# Mutating a nanobody against a DUF5615 protein

A tyrosine, with a broad ring for packing and a hydroxyl for hydrogen bonding, lies on a strand near the C terminus of the target, a bacterial DUF5615 domain-containing protein. Variants of a 118-residue nanobody were modelled against this protein, each candidate being compared with the baseline, the best design up to that point. All structures and binding effects, however plausible, were computed rather than measured.

Target sequence: MRLLLDENLPHEFRNDIVGHQCETVAYNGWSGKRNGDLLRTAAAAGFDALVTNDSNIPHQQNIAALPLSIVNLLAPTNNLEDLRPLVPALLESLQALEANQVTYVR

Starting nanobody: EVKLVESGGGLVQPGGSLRLSCAASGFIFDHYVVGWYRQTPGKQRDLVADIIYDGYTFYGDSVKGRFTISRDNTKNTVYLQMNSLKPEDTAVYYCAAMNLFTKRYDYWGQGTQVTVSS

Backbone model:
Amino acid sequence: MRLLLDENLPHEFRNDIVGHQCETVAYNGWSGKRNGDLLRTAAAAGFDALVTNDSNIPHQQNIAALPLSIVNLLAPTNNLEDLRPLVPALLESLQALEANQVTYVR
Amino acid sequence: EVKLVESGGGLVQPGGSLRLSCAASGFIFDHYVVGWYRQTPGKQRDLVADIIYDGYTFYGDSVKGRFTISRDNTKNTVYLQMNSLKPEDTAVYYCAAMNLFTKRYDYWGQGTQVTVSS
Repeated sequence: MRLLLDENLPHEFRNDIVGHQCETVAYNGWSGKRNGDLLRTAAAAGFDALVTNDSNIPHQQNIAALPLSIVNLLAPTNNLEDLRPLVPALLESLQALEANQVTYVR
Repeated sequence: EVKLVESGGGLVQPGGSLRLSCAASGFIFDHYVVGWYRQTPGKQRDLVADIIYDGYTFYGDSVKGRFTISRDNTKNTVYLQMNSLKPEDTAVYYCAAMNLFTKRYDYWGQGTQVTVSS
């Protein structure tokens, strides 16, 4: 899958998501985009999902009208030590990922 | 006073059913992840099930298909319907409310005993 990592996630985290092409918001030059605009831009660029630990992103969106899927990690912090334990559950969720949905990983 | 009020625990035979309730007093669940953890002596609390404000649910592997979590916003209450109970489900069940934005568990209940035995 082609995954967009939210700009608040550490860059190194993309290396833990083995088997998927991961790019950051900053690498694509999309820092500061509003959540709806970010999602539409990412969908047009061919991303399958946004991966984020920021629950405001899916909270602010109409789930039925989402242009791509959101994977909302429920980690205590954005530190790698709190994100890495979720990687097995994240990889499992990506196998069953459906379009236009929010999936939570904890 | 701000707290979680749990009810519905008890003794039941294998194959039976119980319904747990968790009600917020002094706060509103609206942006909380609310659900149950269970604990047996000497073990860590395990997530049983929880429900997010938008209706998204999560179940532990051992309870999928047998337990159903639901949320009644008019009563500020979350319910756990436990069907096909097994002796392995015997534990103290704790209601917990995690703030979805801070990821902190702001509230825990006192726990309710569920015992599944002949």

Numbering runs sequentially along each chain and follows no antibody scheme.

## Val33His and Asp54Leu

Val33His in CDR1 and Asp54Leu in CDR2, when placed in the starting nanobody, shifted predicted binding unfavorably. Neither design could be positioned reliably on the target, so contacts could not explain the decline, and neither mutation could be singled out.

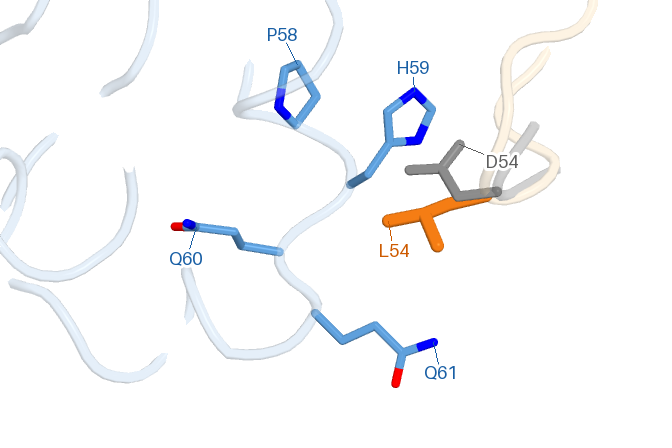
Asp54Leu near target Pro58, His59, Gln60 and Gln61, with the old binder laid onto the new pose, the old side chain gray, the new one orange and target residues blue. Each close-up shows one of several predicted models, with close polar atoms joined by dashes; only those that persist from model to model count as bonds in the text.

## Met98Glu

The Met98Glu change in CDR3 hurt predicted binding. A charge replaced a hydrophobic side chain, but the binding geometry remained too uncertain to show why this mattered.

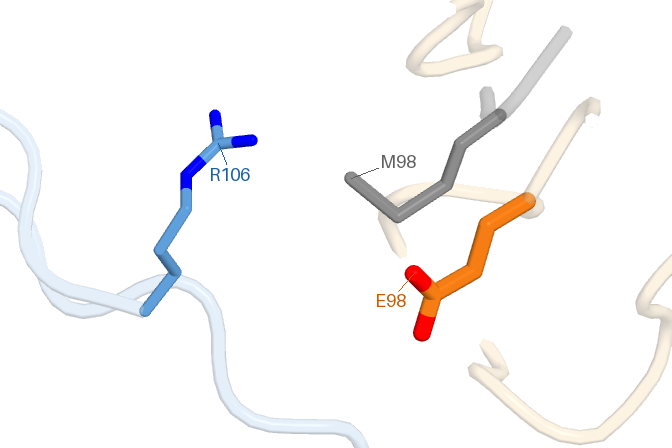
Met98Glu, shown with target Arg106.

## Ile52Val

Relative to the baseline, the Ile52Val variant greatly improved computed binding. The nanobody now adopted a well-defined pose, with Val52 of CDR2 resting against target Tyr104. Valine is one carbon smaller than isoleucine and may have let the loop fit around the ring. The mutation was carried forward.

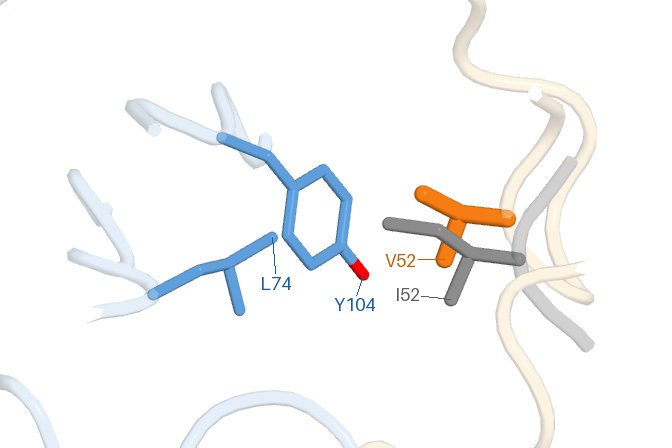
Ile52Val, shown with target Leu74 and Tyr104.

## Tyr56His

What Tyr56His did was reduce predicted binding. In CDR2, Tyr56 had lain against target Thr103 and Tyr104, whereas histidine reached only Tyr104. Binder Asp54 also lost its hydrogen bond and packing with that tyrosine, suggesting that the larger ring helped seat the loop.

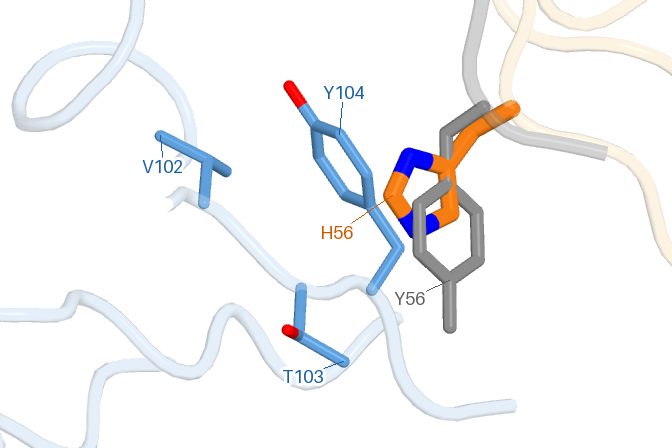
Tyr56His beside target Val102, Thr103 and Tyr104.

## Phe58Glu and Lys103Val

Phe58Glu in CDR2 and Lys103Val in CDR3 were modelled together and appeared to leave binding about the same. Phe58 had packed against target Leu74, Tyr104 and Arg106, while glutamate only grazed Arg106. Valine kept the lysine's contacts with target Leu74 and Ala75, but lost Pro76 and the hydrogen bonds to Asn53 and Ala75.

Elsewhere, binder Leu100 gained contact with target Tyr104, and binder Tyr105 lost its hydrogen bond to target Arg106. The contacts did not explain why so many losses were tolerated. Neither mutation was kept.

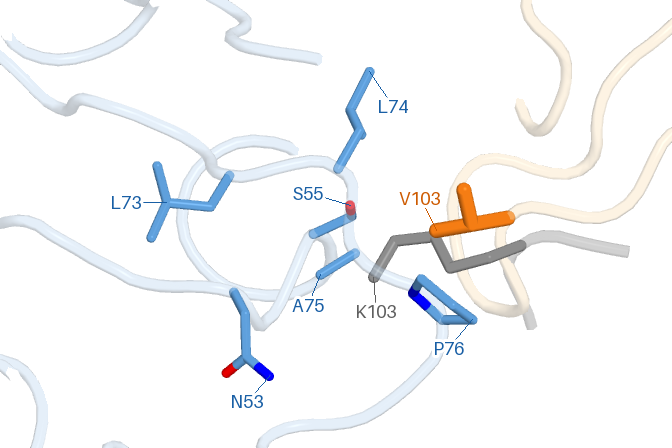
Lys103Val among target Asn53, Leu74, Ala75 and Pro76.

## Val33Met

The Val33Met variant's predicted affinity rose above the baseline. Valine had only brushed target Arg106, but the longer, flexible methionine reached target Leu74. Binder Leu100 also moved from target Ser55 to Leu74, so better hydrophobic cover of that leucine was a plausible cause. This candidate became the baseline.

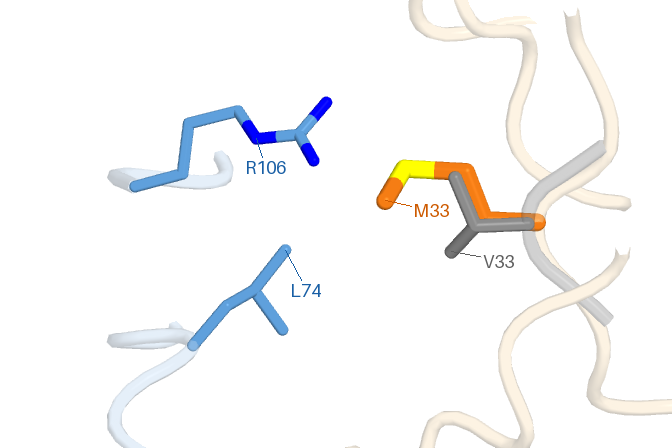
Val33Met, shown with target Leu74 and Arg106.

## Phe58Tyr and Lys103Tyr

Placed in the new baseline, Phe58Tyr and Lys103Tyr shifted predicted binding sharply for the worse. Phe58 had covered target Leu74, Tyr104 and Arg106, while Lys103 had hydrogen-bonded to target Asn53 and lain along Leu74, Ala75 and Pro76. No dependable pose remained. An added hydroxyl at 58 or a bulky ring at 103 might have fitted poorly, but their effects could not be separated.

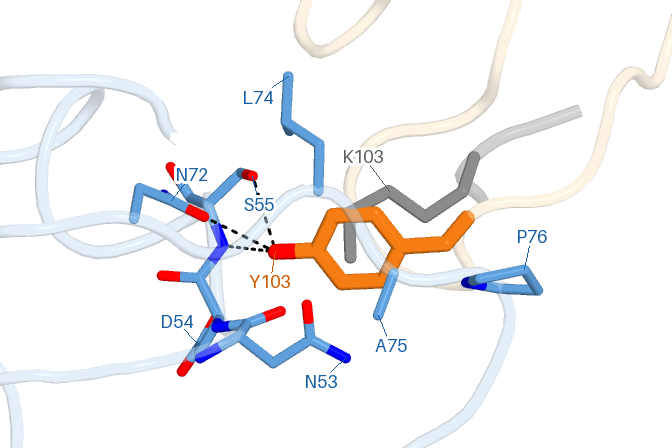
Lys103Tyr, shown with target Asn53, Leu74, Ala75 and Pro76.

## Asp54Tyr

The Asp54Tyr change badly hurt computed binding. Binder Asp54 had both hydrogen-bonded to and packed against target Tyr104, whereas the new ring met target Ile63. Binder Tyr53, Phe58 and Lys103 lost their packing with target His59, Leu74 and Pro76, respectively. Such scattered losses suggested that replacing the short polar side chain had shifted the whole nanobody.

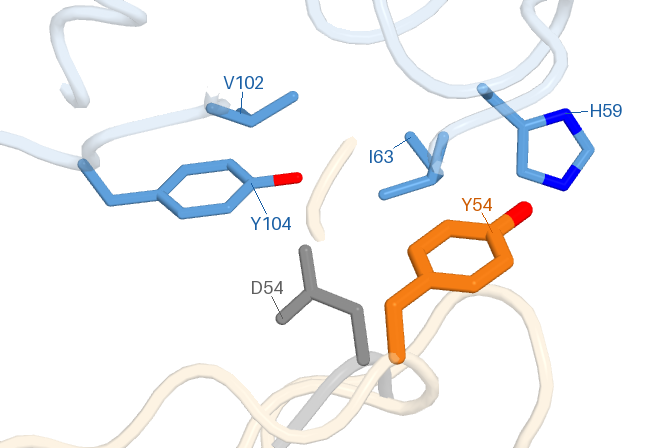
Asp54Tyr, shown with target His59, Ile63, Val102 and Tyr104.

## Tyr56Thr

Relative to the baseline, the Tyr56Thr variant greatly reduced predicted binding. Tyrosine had spanned target Thr103 and Tyr104 and, in this baseline, hydrogen-bonded to the Tyr104 backbone. Threonine, probably too short, retained only the packing with Tyr104. Binder Met33 gained contact with target Arg106, but binder Tyr53 lost its packing against target His59, and binder Asp54 its hydrogen bond to Tyr104.

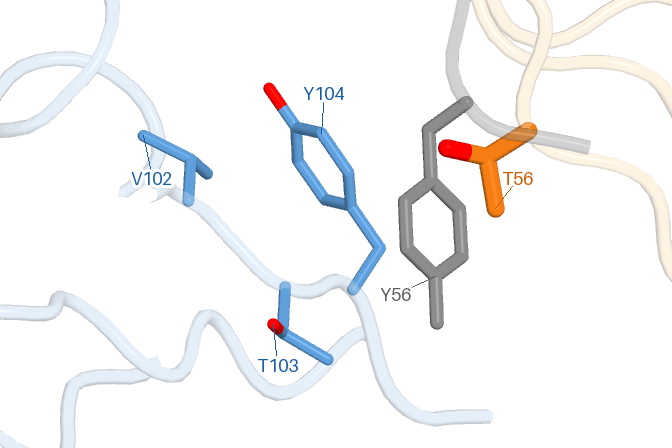
Tyr56Thr beside target Val102, Thr103 and Tyr104.

## Phe58Asp

What Phe58Asp did was cut predicted binding severely. The phenyl ring had bridged target Leu74, Tyr104 and Arg106, while aspartate made no lasting contact, although binder Met33 and Leu100 now reached Tyr104. Lost packing could be only part of the explanation, since glutamate here had been tolerated alongside Lys103Val. Its extra length, the partner mutation or the earlier baseline may have made the difference.

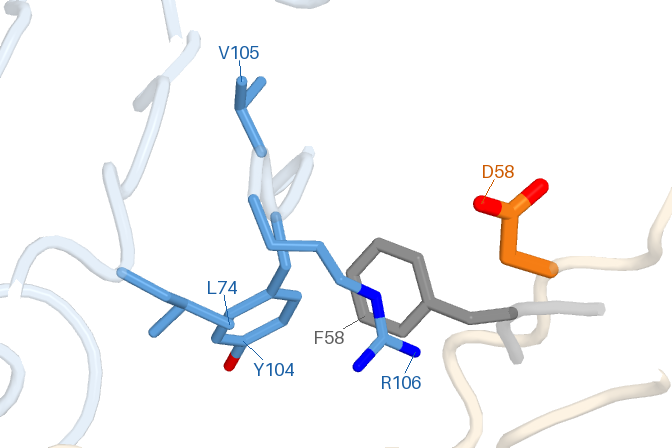
Phe58Asp, shown with target Leu74, Tyr104, Val105 and Arg106.

## Tyr56Lys

When Tyr56Lys was modelled, it appeared to impair binding greatly. The tyrosine's packing and backbone hydrogen bond along the target strand gave way to an uncertain pose. A flexible, charged chain was presumably a poor substitute for a flat ring.

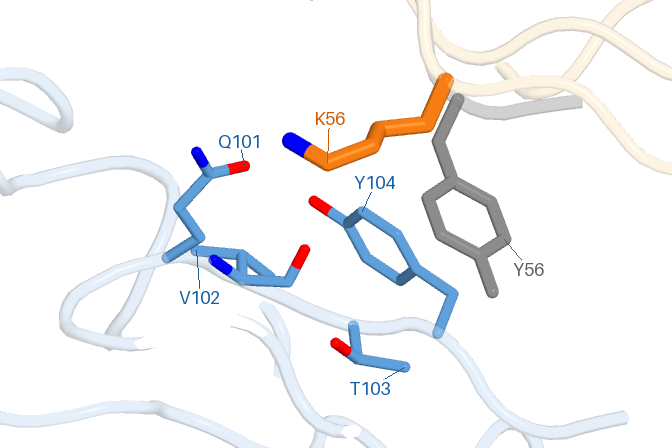
Tyr56Lys, shown with target Gln101, Val102, Thr103 and Tyr104.

## Asp30Tyr and Tyr105Phe

With Asp30Tyr in CDR1 and Tyr105Phe in CDR3, expected affinity rose above the baseline. Asp30 had scarcely reached target His59, whereas Tyr30 packed against it and hydrogen-bonded to it through the binder backbone. Phe105, lacking a hydroxyl, lost the hydrogen bond to target Arg106 and merely skimmed that residue. The gain at His59 may have outweighed this loss, but neither mutation was tried alone. Both were carried forward.

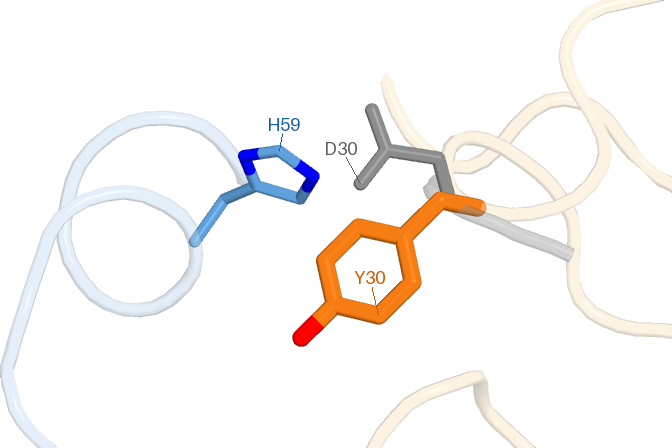
Asp30Tyr beside target His59.

## Phe101Leu

Phe101Leu, when placed in the baseline's CDR3, shifted predicted binding unfavorably. Phenylalanine had contacted target Ser55, Asn56 and His59 on a helix, and leucine kept only the first two. Binder His31 picked up contact with His59, but binder Tyr30 lost its hydrogen bond there. The ring's greater reach probably helped organize this patch.

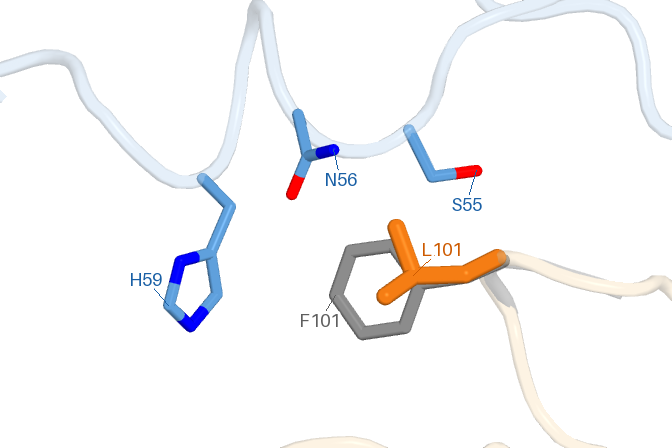
Phe101Leu beside target Ser55, Asn56 and His59.

## Asp50Gly

The Asp50Gly change in CDR2 severely hurt modelled binding. Aspartate had formed a salt bridge with target Arg106, and with glycine the nanobody could not be placed with confidence. Loss of the charge pair was a likely cause, perhaps compounded by a more flexible backbone.

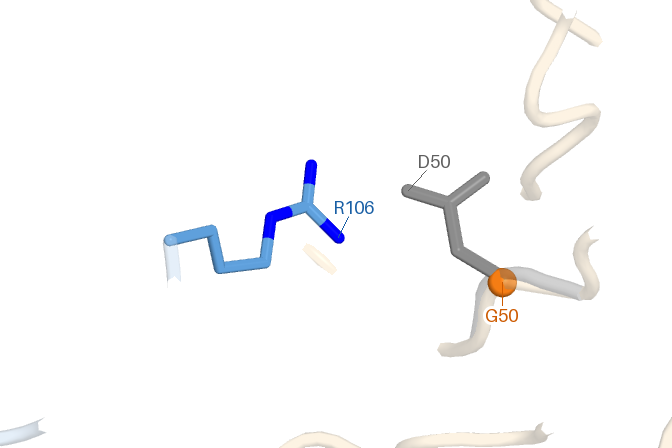
Asp50Gly near target Arg106, with the variant laid onto the earlier design's pose.

## Tyr56Met

Compared with the baseline, the Tyr56Met variant greatly reduced predicted binding. Tyrosine had rested on target Thr103 and Tyr104, but methionine yielded no reliable complex, so hydrophobicity alone seemed insufficient. Histidine, the only aromatic replacement tried, had cost the least, although in an earlier baseline.

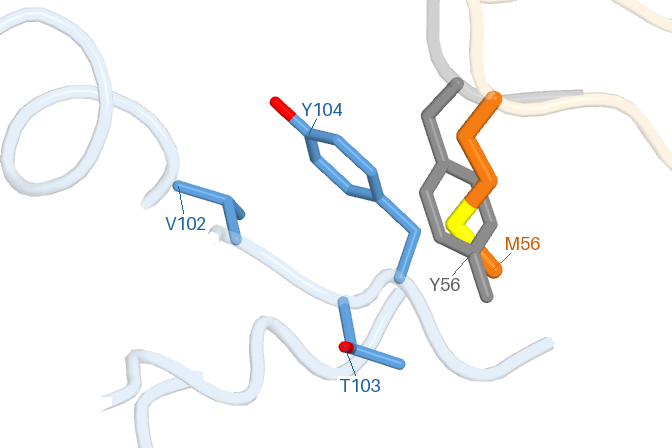
Tyr56Met, shown with target Val102, Thr103 and Tyr104.

## Met33Asp

What Met33Asp did was reduce computed binding sharply. In this baseline, methionine had touched target Leu74 and Arg106 only lightly. Aspartate formed a salt bridge with Arg106, yet binder Tyr30 and Tyr53 both lost hydrogen bonds to target His59. The new charge may have pulled the nanobody out of register or been costly to bury near Leu74.

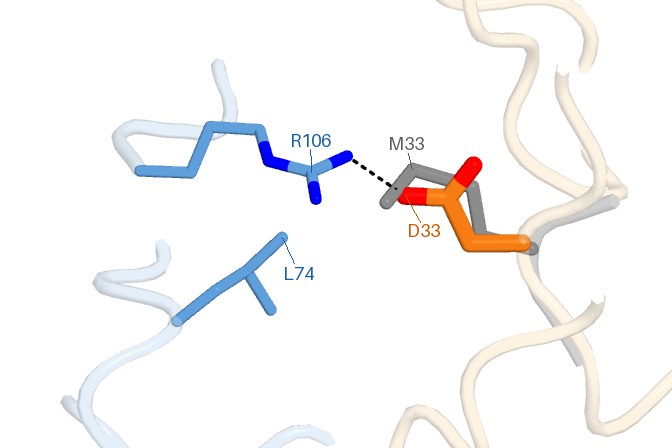
Met33Asp, shown with target Leu74 and Arg106.

## The final design and what the target wants

The best design carried Asp30Tyr, Val33Met, Ile52Val and Tyr105Phe. It had a confidently modelled interface and was predicted to bind far better than the start.

Final nanobody: EVKLVESGGGLVQPGGSLRLSCAASGFIFYHYMVGWYRQTPGKQRDLVADIVYDGYTFYGDSVKGRFTISRDNTKNTVYLQMNSLKPEDTAVYYCAAMNLFTKRFDYWGQGTQVTVSS

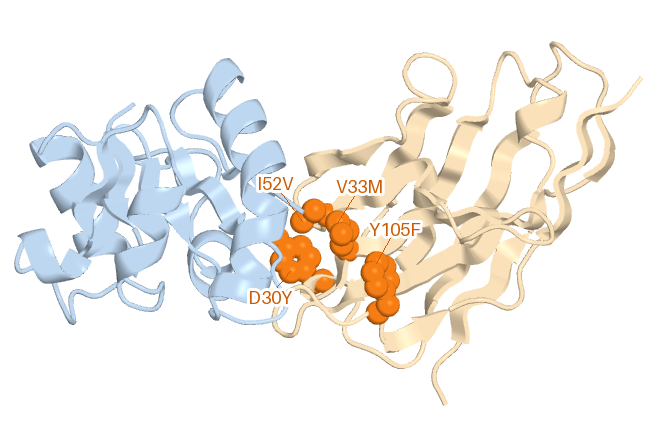
The whole final complex, with the target pale blue, the binder pale orange and the side chains that differ from the start as orange spheres.

The predictions favored a binder that surrounds target Tyr104 with CDR2: a compact valine at 52, a short hydrogen-bonding aspartate at 54, a tyrosine at 56 and, less conclusively, a phenylalanine at 58. Target Arg106 was paired with an acid at binder position 50 and a hydrogen bond from framework Tyr37, which was never varied. Near target Leu74, methionine was the preferred residue at binder position 33, with Leu100 adding packing.

Around target His59, the favored design placed the aromatic Tyr30, Tyr53 and Phe101, of which only Phe101 was tested alone. Binder Lys103 linked the target loops bearing Asn53 and Ala75, though it was not shown to be essential.

The predictions argued against replacing the binder's Tyr56, removing the acid at 50, adding bulk at 52 or 54, shrinking Phe101, or placing aspartate at 33 or 58. Even a new salt bridge was a poor trade when hydrogen bonds elsewhere in the modelled interface were lost with it.